User: The target is a GNAT family N-acetyltransferase from Alphaproteobacteria, or possibly one domain of it: MALAIRIVRETPDQPDVRAELKVFDDWYHATYPAESIHTLALTELMAPNVTFFAARDRDGQLLGFGALVECGDYAEIKRMYVSQAARGMKVSRRILERLEAHAISRGFKVIRLETGPLQPEALGLYRTHGYQSIPHYGDYDPNDPNSLCFEKRLGDQ

The starting design is a 66-residue minibinder: SLEKLLKDLKDFPIDIPNKIEEFKEIAKEANPDALPEFIAYKLKNLIKDVNEFSKDFNKRLKKILQ

Here is the predicted structure of the unmutated complex.
């Protein structure tokens, strides 16, 4: 059963968030070649068009996070992360719902993301929540086998 | 056991006060033209959460009553 989890807009510039961003970065650099990595740096997560959300339990323990980037015609999910200790607690679904709610509240009709093939839990989450494969967008390289792009149309569900 | 099921029901984490507060915070900053769609999305997700709880509760109750 899911416990009370709060998903709240926060600054990413906090010690616990910075520590988990490093865990995220170390895993990505060990897993994918550098040219396949498109993560936002801490300063980029603080840009005006980016909203960062943290998931915390009732004791304030960081369970995960995600960011929404406003890209004009669409919103983009970045830095989707759930800590190892929080796996199996449906935290990723809660974060995804919060990001989608935010995109909808901002007036977006389309939400997009890019992820890699070595993240089967993330792929399963998106595919079961109405995300569909699309051609590469923005600066993502269509010839990169480590780049998988997805899209969901908001508000028509 | 029935005791465990009743304990889990008592501790069930559909935290309505928190969901209301989150709704208010988002609504204050929302694009006004997006409010009907935002409200519909939040209601859809709440209904989904209640249905998932009901299914889990009924499944566990059936096991106890066997």
């Amino acid at each position: 059963m899911a416990l009370a989890i709060r998903i709240v807009r926060e600054t990413p510039d906090q010690p616990d968030v910075r520590a988990e961003l490093k865990v995220f970065d170390d895993w990505y650099h060990a897993t994918y070649p550098a040219e396949s990595i498109h993560t936002l740096a801490l300063t980029e997560l603080m840009a005006p068009n980016v909203t960062f959300f943290a998931a915390r339990d009732r004791d304030g323990q960081l369970l995960g996070f995600g960011a929404l980037v406003e890209c004009g015609d669409y919103a983009e999910i970045k830095r989707m992360y759930v800590s190892q200790a929080a796996r199996g607690m449906k935290v990723s679904r809660r974060i995804l719902e919060r990001l989608e709610a935010h995109a909808i509240s901002r007036g977006f009709k389309v939400i997009r993301l890019e992820t890699g093939p070595l993240q089967p839990e993330a792929l399963g989450l998106y595919r079961t929540h109405g995300y569909q494969s699309i051609p590469h967008y923005g600066d993502y390289d269509p010839n990169d086998p480590n780049s998988l792009c997805f899209e969901k149309r908001l508000g028509d569900q | 056991s029935l005791e465990k099921l009743l304990k889990d029901l008592k501790d069930f984490p559909i935290d309505i006060p928190n969901k209301i507060e989150e709704f208010k915070e988002i609504a204050k900053e929302a694009n006004p033209d997006a409010l009907p769609e935002f409200i519909a999305y939040k209601l859809k997700n709440l209904i989904k959460d209640v249905n998932e709880f009901s299914k889990d509760f009924n499944k566990r109750l059936k096991k106890i009553l066997q």

Where does it sit?

Expert: The site combines a target helix running through Arg93, Glu97, Ala101 and Ser105 with the target's N-terminal loop and the strand carrying Arg6 and Arg9. It is rich in arginine. The binder meets it with two helices and the loop between them. All structures and binding outcomes here are computed, not measured.

User: Each variant is compared with the incumbent, the best design so far. Is the K48R variant a weaker or stronger partner for the target?

Expert: Stronger, by prediction, so it becomes the incumbent. Lys48, in the binder's second helix, sits near the like charge of target Arg93. Arginine keeps that neighbor but adds a salt bridge to target Glu97. Its longer reach and broad charged tip probably account for the gain.

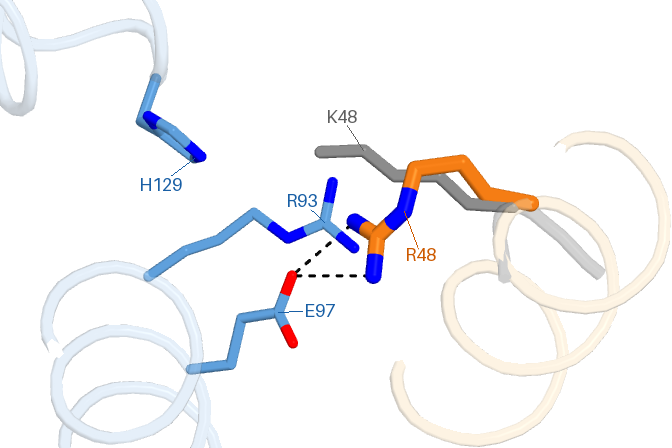
K48R beside target Arg93 and Glu97, with the old side chain gray, the new one orange and target residues blue. Throughout, dashed lines are the polar contacts of just the one model drawn; a bond that most other predictions lack is treated as absent in the text.

User: Give me a call on K19R with E37A: keep, cut, or indifferent?

Expert: Keep both; predicted binding improves. Lys19, in the first helix, lies near target Arg94, whereas Arg19 has no consistent contact in this model. Glu37, in the second helix, gives up a salt bridge to target Lys109 and a hydrogen bond to the Gly155 backbone, and alanine only grazes target Ile104. The contacts do not explain the gain, and neither substitution can be credited alone.

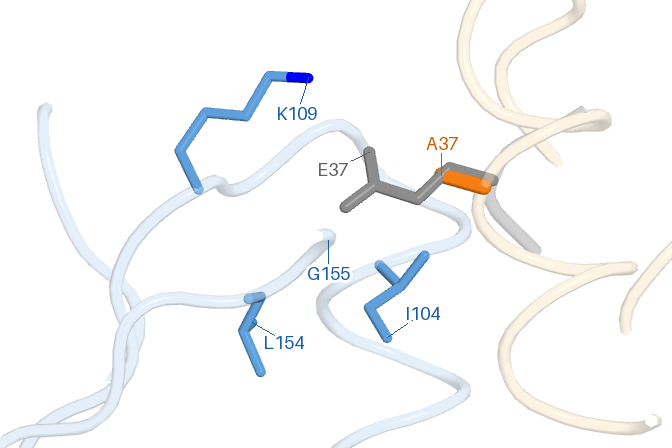
E37A with target Ile104, Lys109 and Gly155.

User: Does F38A make this a weaker binder of the target?

Expert: No, it is predicted to be a stronger one, and Ala38 is carried forward. Phe38, in the second helix, rests against target Ala101, while alanine meets target Ile104 and Ser105. Removing the ring may let the helices settle together more comfortably. Elsewhere, binder Asp15 gains contact with target Ala4, and binder Arg19 now lies against target Arg94.

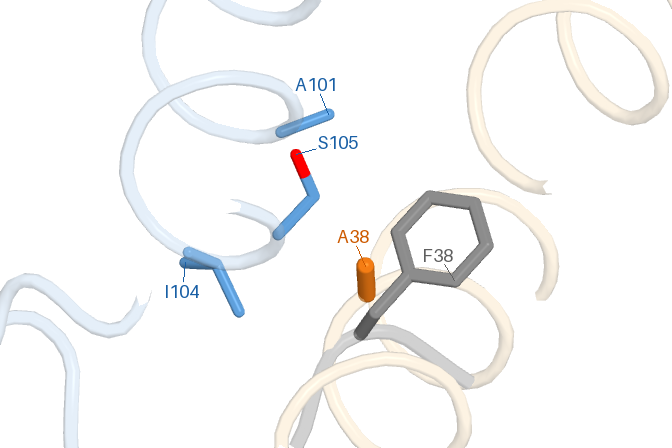
F38A with target Ala101, Ile104 and Ser105.

User: True or false: the D11P variant binds the target less tightly than the incumbent does.

Expert: False; modelled binding is roughly equal, and the incumbent stays. Asp11, in the first helix, only brushes target Ala2, and proline makes no lasting contact. Proline can disrupt a helix, but at this stage the position seems to have little interface to lose.

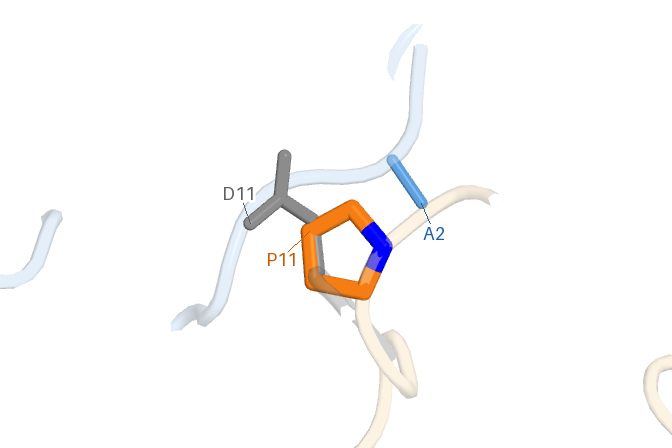
D11P near target Ala2.

User: Choose one label for R19Q: beneficial, detrimental, or neutral.

Expert: Neutral in the prediction, so Arg19 remains. It lies against target Arg94 despite their shared charge, and glutamine hardly reaches that residue. Lost packing may offset the relief from repulsion.

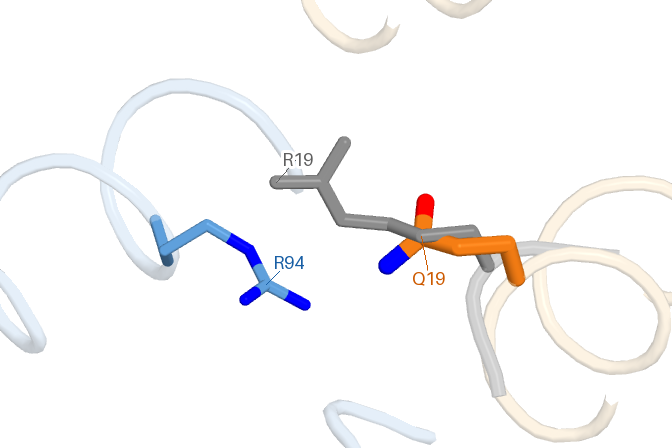
R19Q beside target Arg94.

User: Is the variant with E29V and A30Y a weaker or stronger partner?

Expert: Weaker, the model suggests, and both are dropped. Glu29, at the end of the first helix, forms a salt bridge with target Arg9 and a hydrogen bond with target His102. Valine loses both, keeping only a backbone hydrogen bond to target Arg106. In the binder's loop, Ala30 nestles against target Ser105, which tyrosine scarcely contacts. Either change could be responsible.

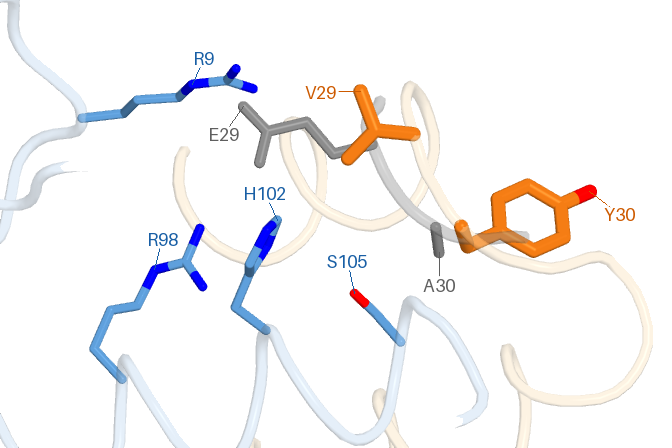
E29V and A30Y with target Arg9, His102 and Ser105.

User: Keep, cut, or indifferent on F12L with N31K?

Expert: Keep; computed binding improves, and both join the incumbent. Neither side chain at position 12, in the first helix, holds a steady target contact. In the loop, Lys31 preserves Asn31's backbone hydrogen bond with target Ser105, but loses hydrogen bonds to target Arg106 and puts a like charge beside it. Meanwhile, binder Asp8 and Asp11 gain contact with target Leu3, and Asp11 with Ala4 too. Better seating of the first helix may explain the gain, though neither substitution is isolated.

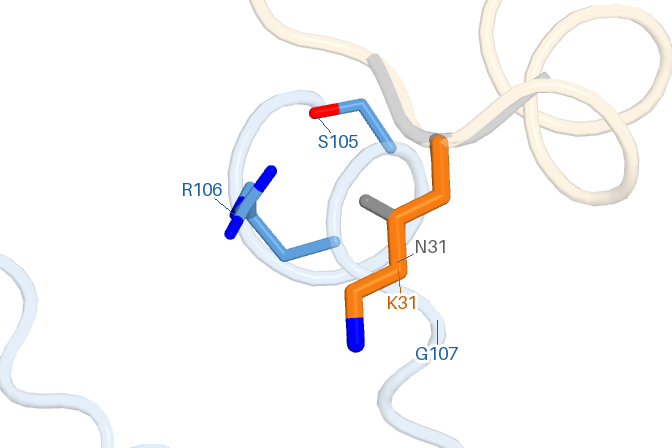
N31K with target Ser105 and Arg106.

User: Does Y41F weaken binding?

Expert: No, predicted binding is essentially unchanged, and Tyr41 stays. From the second helix, its ring lies across target Glu97, Glu100, Ala101 and Ile104. Phenylalanine keeps that packing while losing the hydrogen bond to Glu100 and a contact with target Gln157. The hydroxyl therefore looks dispensable.

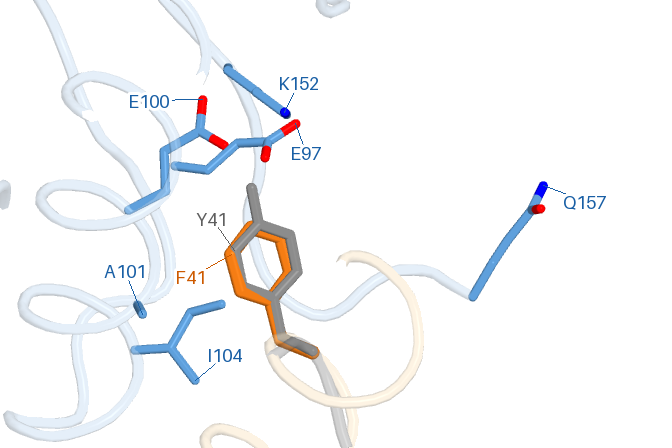
Y41F with target Glu97, Glu100, Ala101, Ile104 and Gln157.

User: True or false: E22A together with Y41F binds less tightly than the incumbent.

Expert: True, it is predicted to bind less tightly, and the pair is discarded. Glu22, in the first helix, forms a salt bridge with target Arg94 and leans on target Arg98; alanine does neither. Phe41 again keeps the ring's main contacts. Since Y41F alone is neutral on this same incumbent, losing the acid among these arginines is the likely cause.

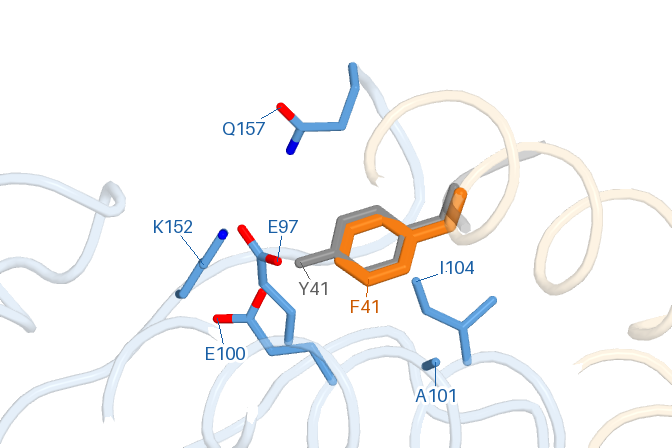
Y41F with target Glu97, Glu100, Ala101 and Ile104.

User: Which label fits A30N: beneficial, detrimental, or neutral?

Expert: Detrimental, with a large predicted loss, so Ala30 stays. Asparagine still touches target Ser105, so that contact alone does not explain it. Farther away, binder Asp8 and Asp15 lose contacts with the target's N-terminal loop. A larger residue in this close-fitting turn may shift the whole binder.

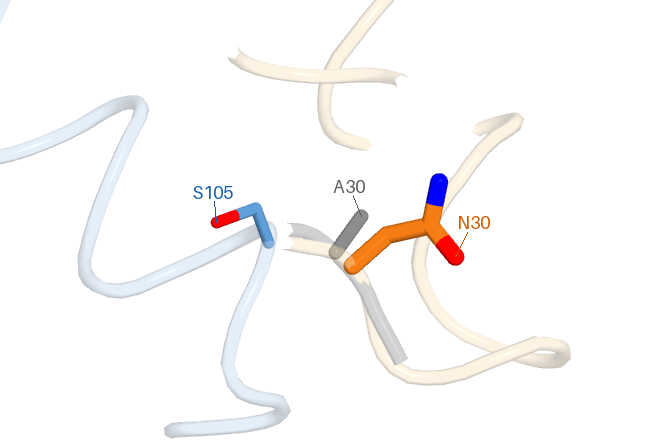
A30N beside target Ser105.

User: Is A30L a weaker or stronger partner?

Expert: Much weaker, according to the prediction, and it is rejected. Alanine fits against target Ser105, but with leucine the binder cannot be placed with confidence, so no new contacts can be described. Polar asparagine and nonpolar leucine both fare badly, as does the pair containing tyrosine, which suggests that size is the problem.

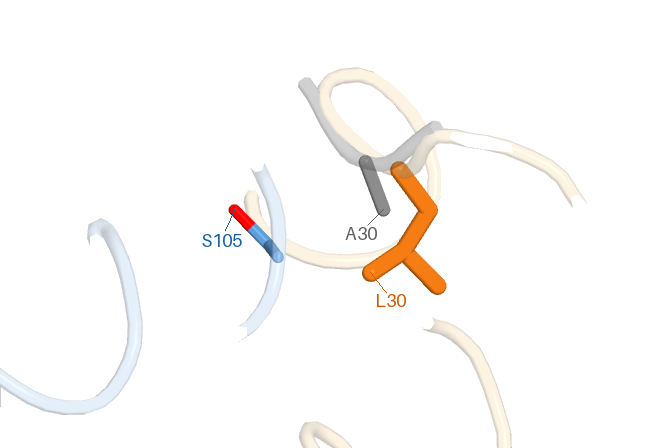
A30L with target Ser105.

User: What is your call on D15E: keep, cut, or indifferent?

Expert: Keep; modelled binding improves, making this the incumbent. Asp15, in the first helix, touches target Leu3 and Ala4 and hydrogen-bonds to the Ala4 backbone. Glutamate retains the Leu3 contact and that bond, and adds a hydrogen bond to the target's Ile5 backbone and a salt bridge with its Arg94. The extra methylene apparently lets one acid link the target's loop and helix.

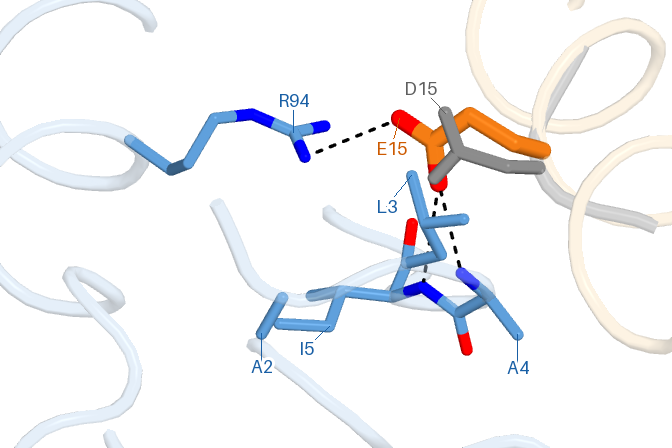
D15E with target Leu3, Ala4, Ile5 and Arg94.

User: With Glu15 in place, does Y41F make the binder weaker?

Expert: No, computed binding is again about level, and tyrosine is retained. Phenylalanine covers the same target residues and lacks the hydrogen bond to target Glu100. This reinforces the inference that the bond contributes little.

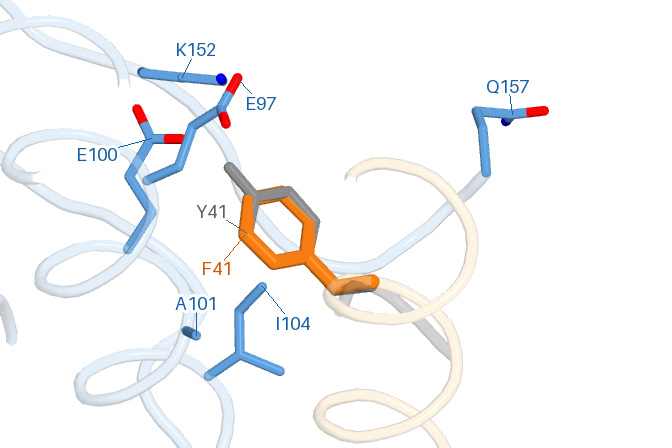
Y41F against target Glu97, Glu100, Ala101 and Ile104.

User: True or false: K42M binds less tightly than the incumbent.

Expert: False; the two are predicted to bind about equally, and Lys42 stays. Both side chains reach from the second helix to target Ala101. Lysine's hydrocarbon stem can pack much as methionine does, so the charge seems to matter little.

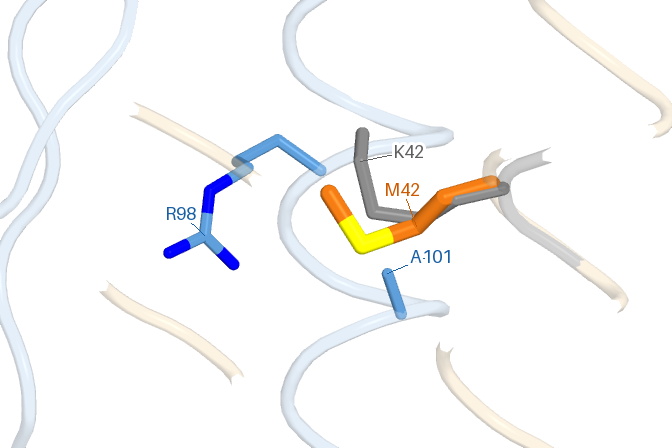
K42M near target Arg98 and Ala101.

User: Beneficial, detrimental, or neutral for K10D?

Expert: Neutral, as modelled, leaving the incumbent in place. Lys10, in the first helix, has no persistent target contact, and aspartate only skims target Arg58. Reversing a charge at the fringe apparently achieves little without a close partner.

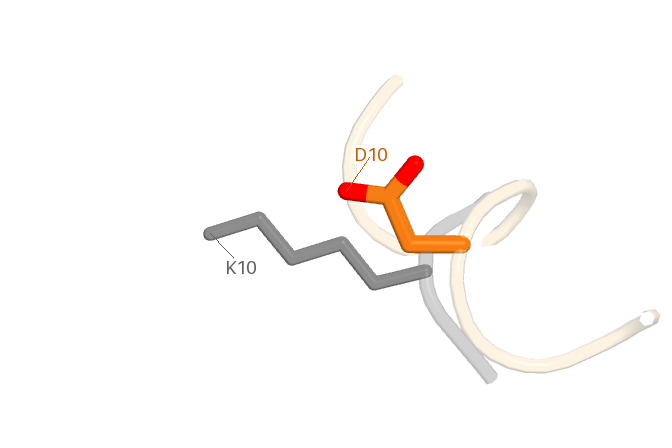
K10D, with no target residue close enough to be drawn.

User: Is the variant with R19P and F53L a weaker or stronger partner?

Expert: Far weaker, by prediction, and neither is kept. Pro19 loses arginine's contact with target Arg94. Leu53, in the second helix, loses phenylalanine's packing against target Met1 and Leu3, and binder Asp8 and Asp11 also lose contacts with that loop. Because glutamine is tolerated at 19 in an earlier variant, proline distorting the helix or the missing ring at 53 are likelier causes than the absent arginine. This variant cannot separate them.

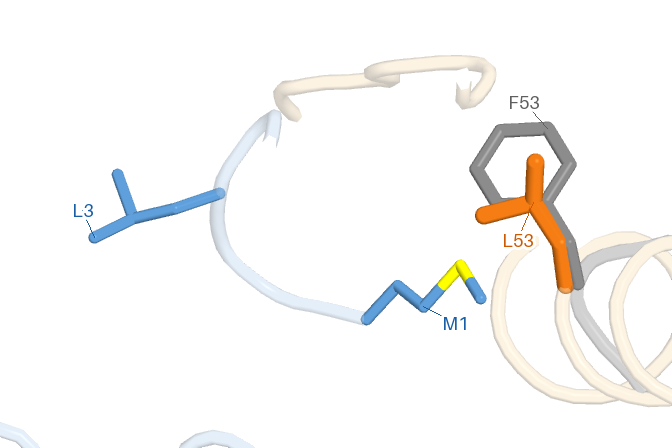
F53L with target Met1 and Leu3.

User: Keep, cut, or indifferent on I14V?

Expert: Indifferent; predicted binding is flat, so Ile14 remains. Both residues touch target Ala4 from the first helix, and isoleucine's extra carbon seems unnecessary for that contact.

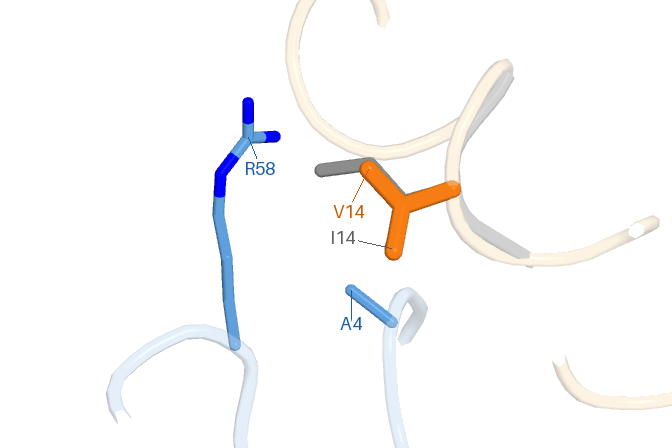
I14V with target Ala4 and Arg58.

User: Does D11N with I14V make it a weaker binder?

Expert: No, modelled binding is about the same, and the incumbent stands. Asn11 keeps aspartate's contacts with target Leu3 and Ala4, and replaces a salt bridge to target Arg58 with a hydrogen bond. Val14 touches both Ala4 and Arg58. A neutral polar group at 11 appears sufficient, at least alongside valine.

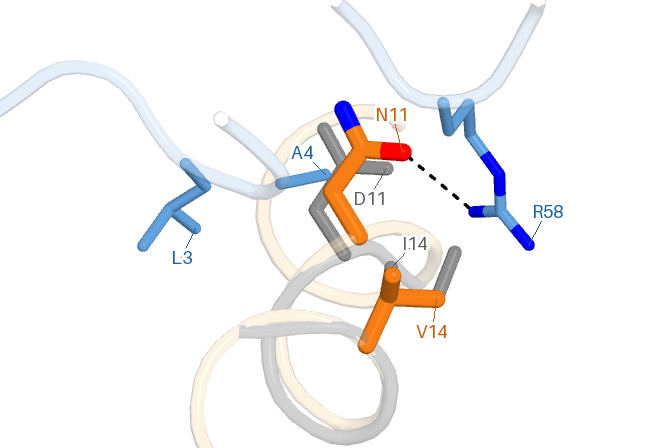
D11N and I14V with target Leu3, Ala4 and Arg58.

User: Which design is best overall, and what does this target want?

Expert: The best carries F12L, D15E, K19R, N31K, E37A, F38A and K48R. It is predicted to bind far better than the starting design, with a confidently modelled interface.

Its sequence is: SLEKLLKDLKDLPIEIPNRIEEFKEIAKEAKPDALPAAIAYKLKNLIRDVNEFSKDFNKRLKKILQ

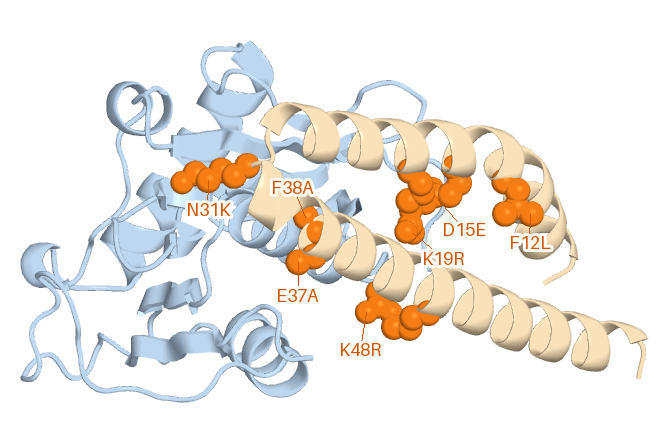
The whole final complex, with the target pale blue, the binder pale orange and side chains that differ from the start as orange spheres.

The predictions favor a first helix that offers acids to the target's arginines. Glutamate does better than aspartate at binder position 15, reaching both the target's N-terminal backbone and Arg94, and Glu22 appears important beside Arg94 and Arg98. Binder Glu21, Glu25 and Glu29 extend this acidic face toward target Arg6 and Arg98, though none is tested alone.

Against the target's Ala101, Ile104 and Ser105, the predictions favor small residues, with alanine at binder positions 30 and 38. Beside them, either tyrosine or phenylalanine serves at 41. Arginine is preferred to lysine at 48, where it pairs with target Glu97, and binder Phe53 covers target Met1 and Leu3. Binder positions 10, 11, 14 and 42 tolerate the substitutions tried.

The predictions argue most clearly against enlarging binder position 30. They also discourage removing the acid at 22, combining valine at 29 with tyrosine at 30, or combining proline at 19 with leucine at 53.